Side-chain swaps in a nanobody against a Bacillota iron-molybdenum cofactor biosynthesis domain

The nanobody covered a helix, nearby strands and adjoining loops on its target, a dinitrogenase iron-molybdenum cofactor biosynthesis domain-containing protein from Bacillota. Every structure and binding outcome described here was computed, and none was measured.

Target sequence: MRVAIPTKNNRIDPQYSRAAEFTIYEIEIELVKKKEVVPLGKTAIADFLTEQDINAVICGNIRSSARNILRAKRIELTYGVLGEVDDVMIRYLSGERLGDIDENAYWKAGREGE

Starting nanobody: EVQLVESGGGLVQPGRSLTLSCAASGFTVSDYNMGWYRQAPGKQRELVAAILQEWITYADSVKGRFTISRDNAKNSIYLQMNSLRPEDTALYYCARHTLRGPSGTEVVWGQGTQVTVSS

Predicted structure:
Amino acid sequence: MRVAIPTKNNRIDPQYSRAAEFTIYEIEIELVKKKEVVPLGKTAIADFLTEQDINAVICGNIRSSARNILRAKRIELTYGVLGEVDDVMIRYLSGERLGDIDENAYWKAGREGE
Amino acid sequence: EVQLVESGGGLVQPGRSLTLSCAASGFTVSDYNMGWYRQAPGKQRELVAAILQEWITYADSVKGRFTISRDNAKNSIYLQMNSLRPEDTALYYCARHTLRGPSGTEVVWGQGTQVTVSS
């Protein structure tokens, strides 16, 4: 699983749409196998996330139009979150409610298998 | 079989210290996100501290008073609780977190150990 956090100085960038870089965690069997900070460059955020094979985004403020784009790409979204990126990651992996969850992420696979 | 066995709870006076222990079996503690939770009467279970690899987090209410640690040789985690207050009274649980897909976390619980802080 790959989780991306828009980052400024090791903290969540409060404004998703203005992020210049992302911290990307590669998580396998409960461990962070890789952590890297990746600059956005000139790429649109949604295309960047697809290129990076991102499954989930944890961020601060994000407008509804951007939330709809992530939903269409089936990227899980947790938003309204602030703080140090590593602290946020361990809380996320502990199942702690950090902020608001977009309920449309990946729900289809679990519900249609009835 | 995966098991978590907490010990070290008891009755203590405010301002005193107590150390909780959690002995794990059936898995290696250093391979998992391990945590301490507590549940006071009439309240929801809350995260107190968690440890994963080199990262540690604490609930704001316990920062500076409580310390989580891991001893890999004993396959155990600990919670050192200093400057205990009556509001720390709760059933304390050891937990192992397992990620089960996007936004999903499974938790294995111990049976808990009671901590009571009163005059």
């Amino acid at each position: 699983m790959r989780v991306a956090i828009p980052t400024k100085n090791n903290r969540i960038d409060p404004q998703y749409s203005r992020a210049a870089e992302f911290t990307i965690y590669e998580i396998e069997i409960e461990l962070v196998k890789k952590k890297e900070v990746v600059p956005l460059g000139k790429t649109a955020i949604a295309d960047f996330l697809t290129e990076q094979d991102i499954n989930a985004v944890i961020c601060g403020n994000i407008r509804s139009s951007a939330r709809n784009i992530l939903r269409a790409k089936r990227i899980e979204l947790t938003y309204g979150v602030l703080g140090e990126v590593d602290d946020v990651m361990i809380r996320y992996l502990s199942g702690e409610r950090l902020g608001d969850i977009d309920e449309n992420a990946y729900w289809k696979a679990g519900r249609e298998g009835e | 079989e995966v098991q978590l066995v907490e010990s070290g709870g008891g009755l203590v006076q405010p301002g005193r210290s107590l150390t909780l222990s959690c002995a794990a079996s059936g898995f290696t503690v250093s391979d998992y996100n391990m945590g301490w939770y507590r549940q006071a009467p009439g309240k929801q279970r809350e995260l107190v501290a968690a440890i994963l690899q080199e990262w540690i987090t604490y609930a704001d209410s316990v920062k500076g008073r409580f310390t989580i640690s891991r001893d890999n040789a004993k396959n155990s985690i600990y919670l050192q609780m200093n400057s205990l207050r009556p509001e720390d009274t709760a059933l304390y649980y050891c937990a192992r977190h397992t990620l089960r897909g996007p936004s999903g976390t499974e938790v294995v619980w111990g049976q808990g150990t009671q901590v009571t802080v009163s005059s």

Each trial made one swap in the template, meaning the best design up to that point. Numbering is sequential along each chain and follows no antibody scheme.

Trial 1. T57→Q replaced a CDR2 threonine that hydrogen-bonded to target D87 and rested against I90, both on the helix. The short version: likely much worse binding. The variant could not be placed reliably on the target. A longer, flexible polar side chain may have suited this spot poorly.

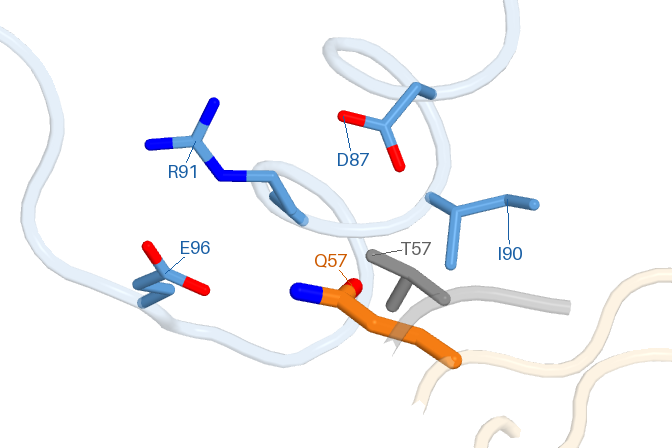
T57→Q, with the old side chain in gray, the new one in orange, and target D87, I90, R91 and E96 in blue. In every panel, a dashed line is a polar contact in that particular model; the description keeps to bonds found in a majority of the models.

Trial 2. Y32→F removed the hydroxyl from a CDR1 ring lying against target E30. Following the swap, the nanobody was predicted to bind about as strongly as before, and the template stayed. Phenylalanine kept the contact, suggesting that the ring was sufficient, although binder S103 lost a hydrogen bond to target E76.

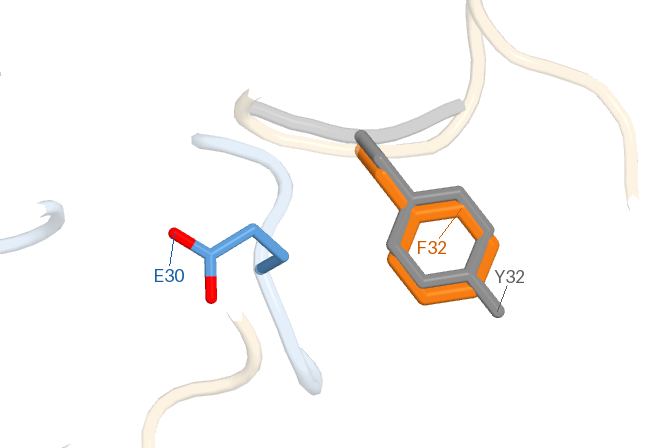
Y32→F beside target E30.

Trial 3. L99→F changed a CDR3 leucine that touched target M1 and L93 and hydrogen-bonded through its backbone to E30. Carrying it, the nanobody had better predicted binding and became the template. The ring reached target Y92 as well as M1 and L93, probably filling this hydrophobic patch more fully. Hydrogen bonds also shifted: binder T105 gained one to the backbone of target G95, while binder Y37, S103 and position 99 lost theirs.

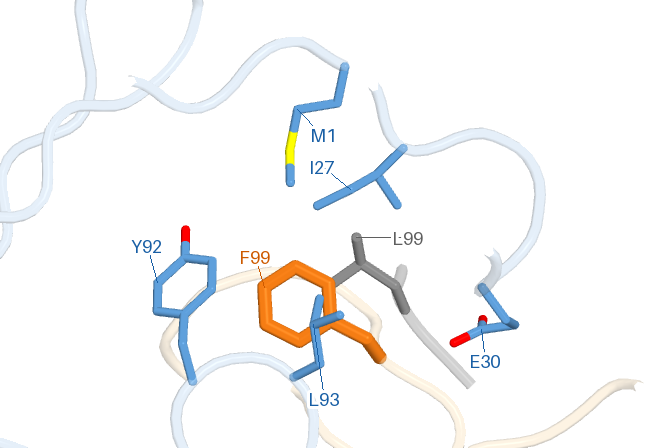
L99→F among target M1, I27, E30, Y92 and L93.

Trial 4. N33→I replaced a CDR1 asparagine that hydrogen-bonded to target S94 and the backbone of I90. The modelled outcome was a less stable complex. Isoleucine touched target L93, but its side chain cannot form hydrogen bonds, and the added packing apparently did not repay their loss.

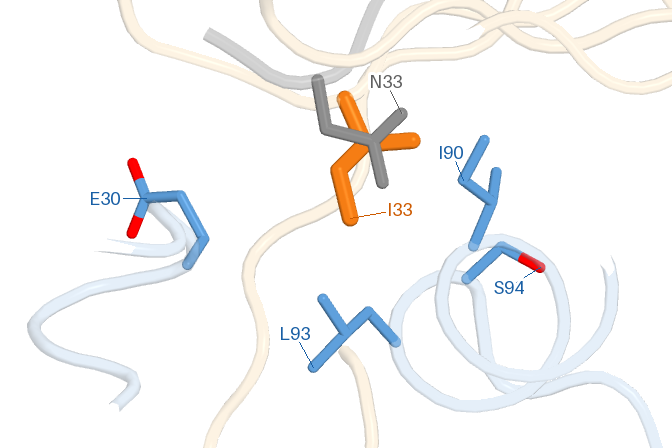
N33→I near target I90, L93 and S94.

Trial 5. F99→P exchanged the CDR3 ring seated against target M1, Y92 and L93. In this variant, the predicted hold on the target was far weaker. No dependable bound arrangement emerged. Proline removes the aromatic surface and constrains the backbone, and either change could have unsettled the loop.

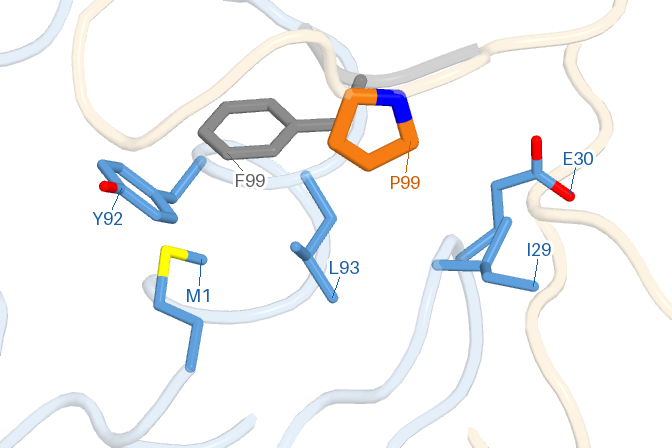
F99→P with target M1, E30, Y92 and L93.

Trial 6. W55→R changed a CDR2 tryptophan that covered target V32, D86 and I90 and hydrogen-bonded to D86. In short, binding was likely unchanged, so tryptophan stayed. Arginine touched the same residues and formed a salt bridge with target D86, which may have offset the loss of the ring.

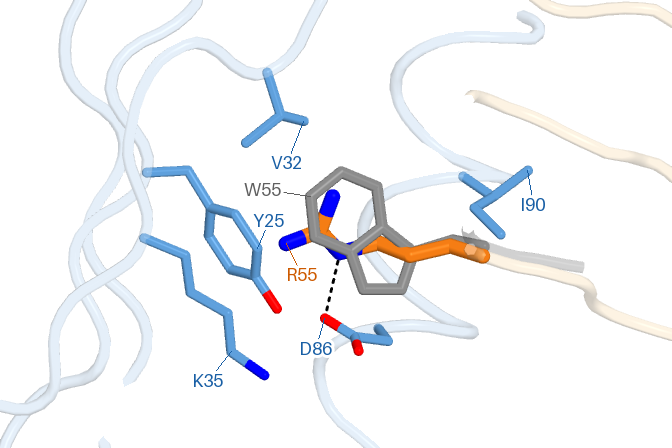
W55→R with target V32, K35, D86 and I90.

Trial 7. A59→L enlarged a CDR2 alanine that only grazed target R91. After the swap, the nanobody was expected to bind about as well as the template, which was retained. Leucine made similarly faint contact, so its extra bulk probably found little to cover.

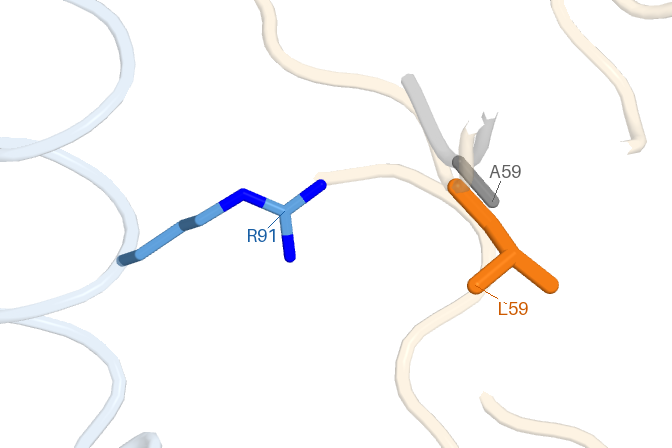
A59→L beside target R91.

Trial 8. T57→R replaced the threonine that, in this template, hydrogen-bonded to target D87 and R91 and lay against I90. With arginine, the nanobody was severely impaired in predicted binding. Its placement was too uncertain to assign contacts. As with glutamine, a long, flexible polar chain may have fitted badly, and target R91 could have repelled the added charge.

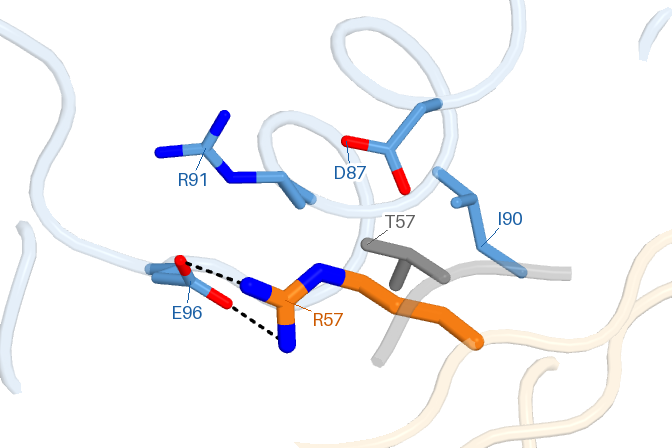
T57→R near target D87, I90, R91 and E96.

Trial 9. T57→Y put an aromatic ring in place of the same threonine, next to target D87, I90 and R91. The computed outcome was a more stable complex, and the variant became the template. Tyrosine lay against those helix residues without the threonine's hydrogen bonds, and binder N33 and Y58 also lost bonds to the helix. A rigid, flat ring probably supplied packing that glutamine and arginine could not.

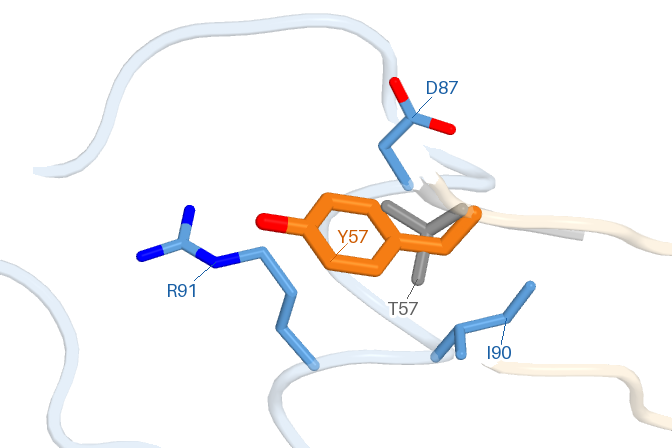
T57→Y with target D87, I90 and R91.

Trial 10. G104→Q added a side chain at a CDR3 position with no consistent target contact. The variant's modelled grip was essentially unchanged, and the swap was not kept. Glutamine found no lasting partner either, which may explain the tolerance. Neighbouring binder T105 gained a hydrogen bond to the backbone of target L93 without evident benefit.

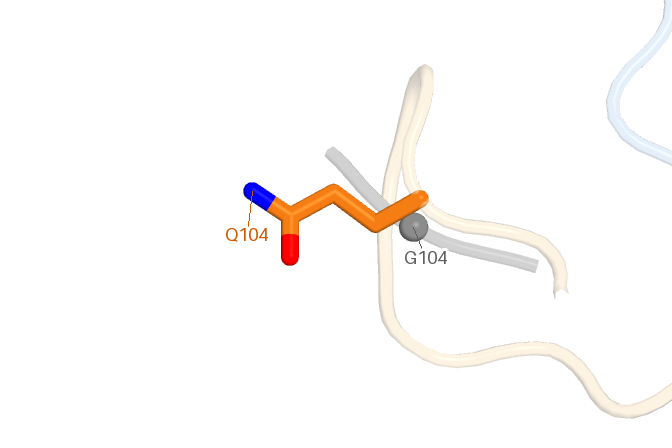
G104→Q, with no target residue close enough to be drawn.

Trial 11. P102→R replaced a CDR3 proline resting on target E76. The short version: likely no change, so proline stayed. Arginine merely brushed target R74 and E76 and formed no salt bridge, suggesting that a nearby opposite charge was not enough to hold it.

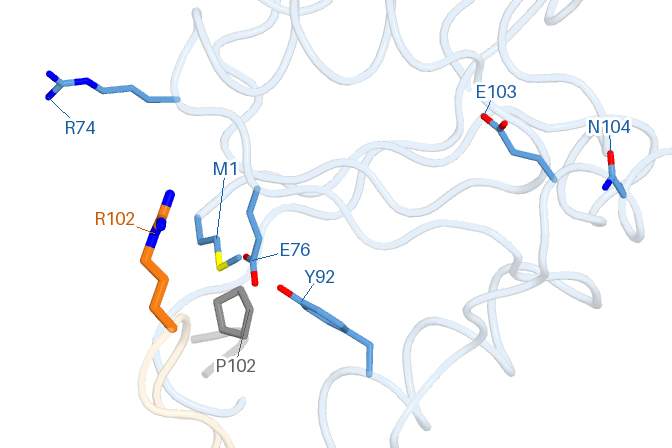
P102→R near target M1, R74, E76 and Y92.

Trial 12. W55→Y substituted a smaller aromatic for the tryptophan over target V32, D86 and I90. Following this swap, the nanobody was predicted to bind more strongly, and it became the template. Tyrosine touched the same residues, so the contacts did not explain the gain, though its ring may have fitted more comfortably.

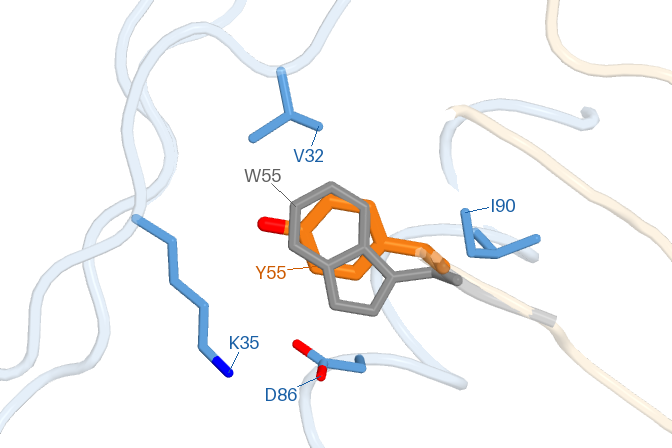
W55→Y among target V32, K35, D86 and I90.

Trial 13. P102→H changed the CDR3 proline, which now only skimmed target E76. Carrying histidine, the nanobody was about level with the template in predicted binding, and the swap was not kept. Histidine made fuller contact with target E76, but together with the arginine result this suggested that the position contributed little.

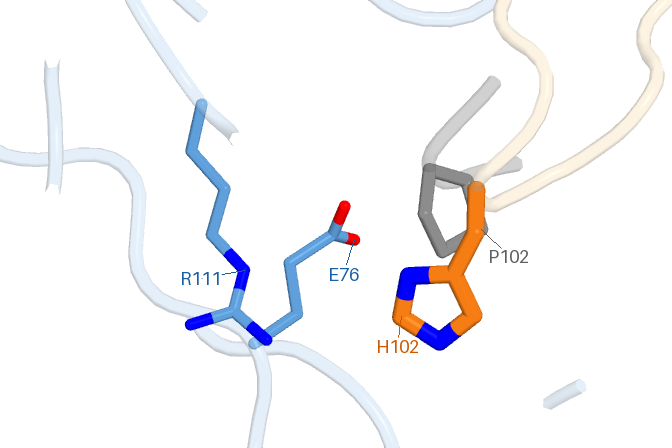
P102→H with target E76 and R111.

Trial 14. G101→D placed an acidic side chain on a CDR3 glycine in marginal contact with target E76. The swap was computed to destabilize the complex. Aspartate had no persistent target partner, leaving the cause unclear. Repulsion from that glutamate and reduced loop flexibility were both plausible.

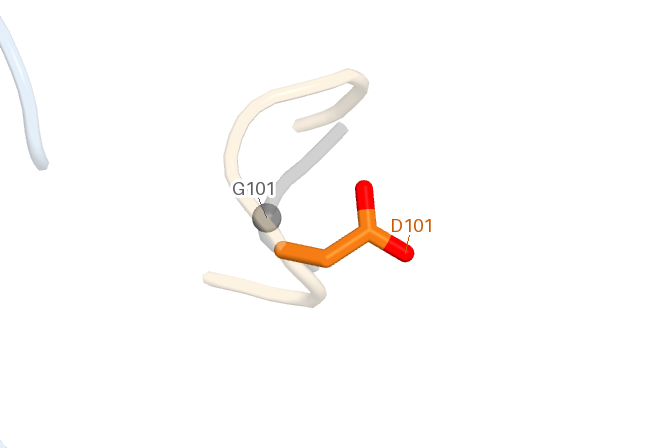
G101→D, with no target residue near enough to be shown.

Trial 15. D31→I replaced a CDR1 aspartate that lightly touched target E30 and L31. In this variant, the expected hold on the target was weaker. Isoleucine made the same faint contacts, which offered no explanation. It may have left a hydrophobic group exposed at the rim of the interface.

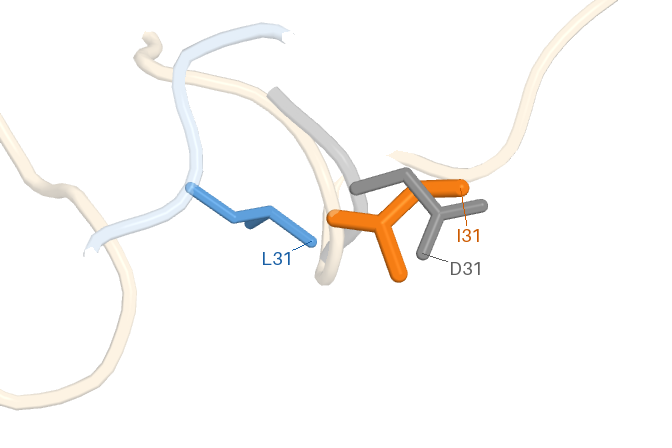
D31→I beside target L31.

Trial 16. Y55→Q exchanged the CDR2 ring spanning target V32, D86 and I90 for an amide. In brief: likely worse binding. Glutamine retained only the contact with target I90, suggesting that coverage from strand to helix mattered here.

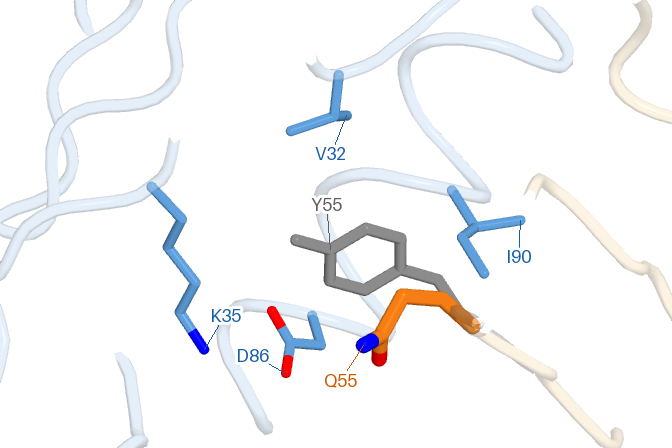
Y55→Q with target V32, K35, D86 and I90.

Trial 17. L52→Y enlarged a CDR2 leucine loosely bordered by target E30, L31, V32 and L93. After the swap, the nanobody was predicted to bind far more weakly. Yet tyrosine hydrogen-bonded to the backbones of target E30 and L31 and pressed against those residues, I90 and L93. These contacts did not account for the loss, although crowding in the middle of the interface was one possibility.

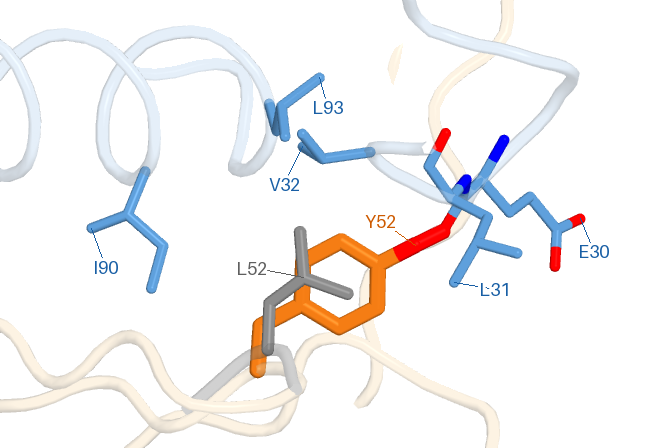
L52→Y among target E30, L31, V32, I90 and L93.

Trial 18. Y55→L put a branched aliphatic side chain in place of the ring on target V32, D86 and I90. With leucine, predicted binding was impaired relative to the template. Only the contact with target D86 remained at this position, although binder A50 now met target I90. Like glutamine, leucine apparently lacked the span of tyrosine, tryptophan or arginine.

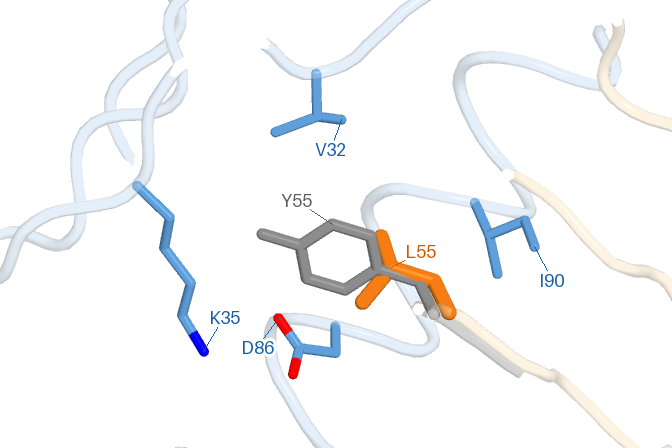
Y55→L near target V32, K35, D86 and I90.

The best design overall was the template from trial 12, carrying L99→F, T57→Y and W55→Y. Its predicted binding was far better than that of the starting nanobody, and its interface was modelled with confidence.

Final nanobody: EVQLVESGGGLVQPGRSLTLSCAASGFTVSDYNMGWYRQAPGKQRELVAAILQEYIYYADSVKGRFTISRDNAKNSIYLQMNSLRPEDTALYYCARHTFRGPSGTEVVWGQGTQVTVSS

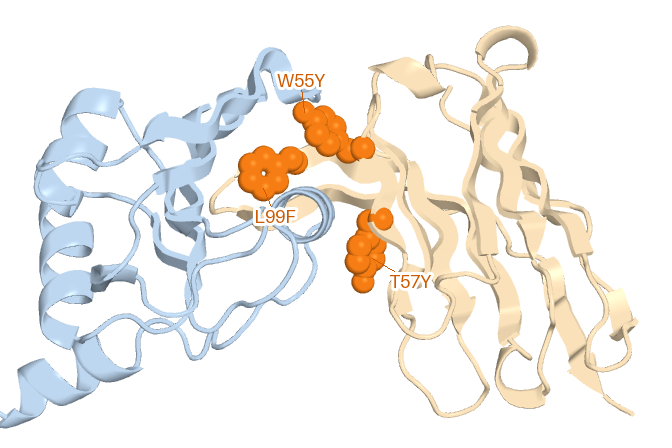
The whole final complex, with the target in pale blue, the binder in pale orange and the side chains that differ from the start as orange spheres.

Against this target, the predictions favored aromatic side chains at three binder positions: tyrosine at 55 across target V32, D86 and I90, tyrosine at 57 along target D87, I90 and R91, and phenylalanine at 99 against target M1, Y92 and L93. They also favored keeping the polar binder N33, which hydrogen-bonded to target S94. Binder Q53 and T105 added hydrogen bonds to the target backbone but were never varied. The swaps tried at binder positions 32, 59, 102 and 104 made little difference.

Within the binder, the predictions disfavored long, flexible polar residues at 57, proline at 99, side chains at 55 that failed to span the patch, isoleucine at 31 or 33, and aspartate at 101. They also strongly preferred leucine to tyrosine at 52, so neither a larger ring nor additional contacts guaranteed better predicted binding.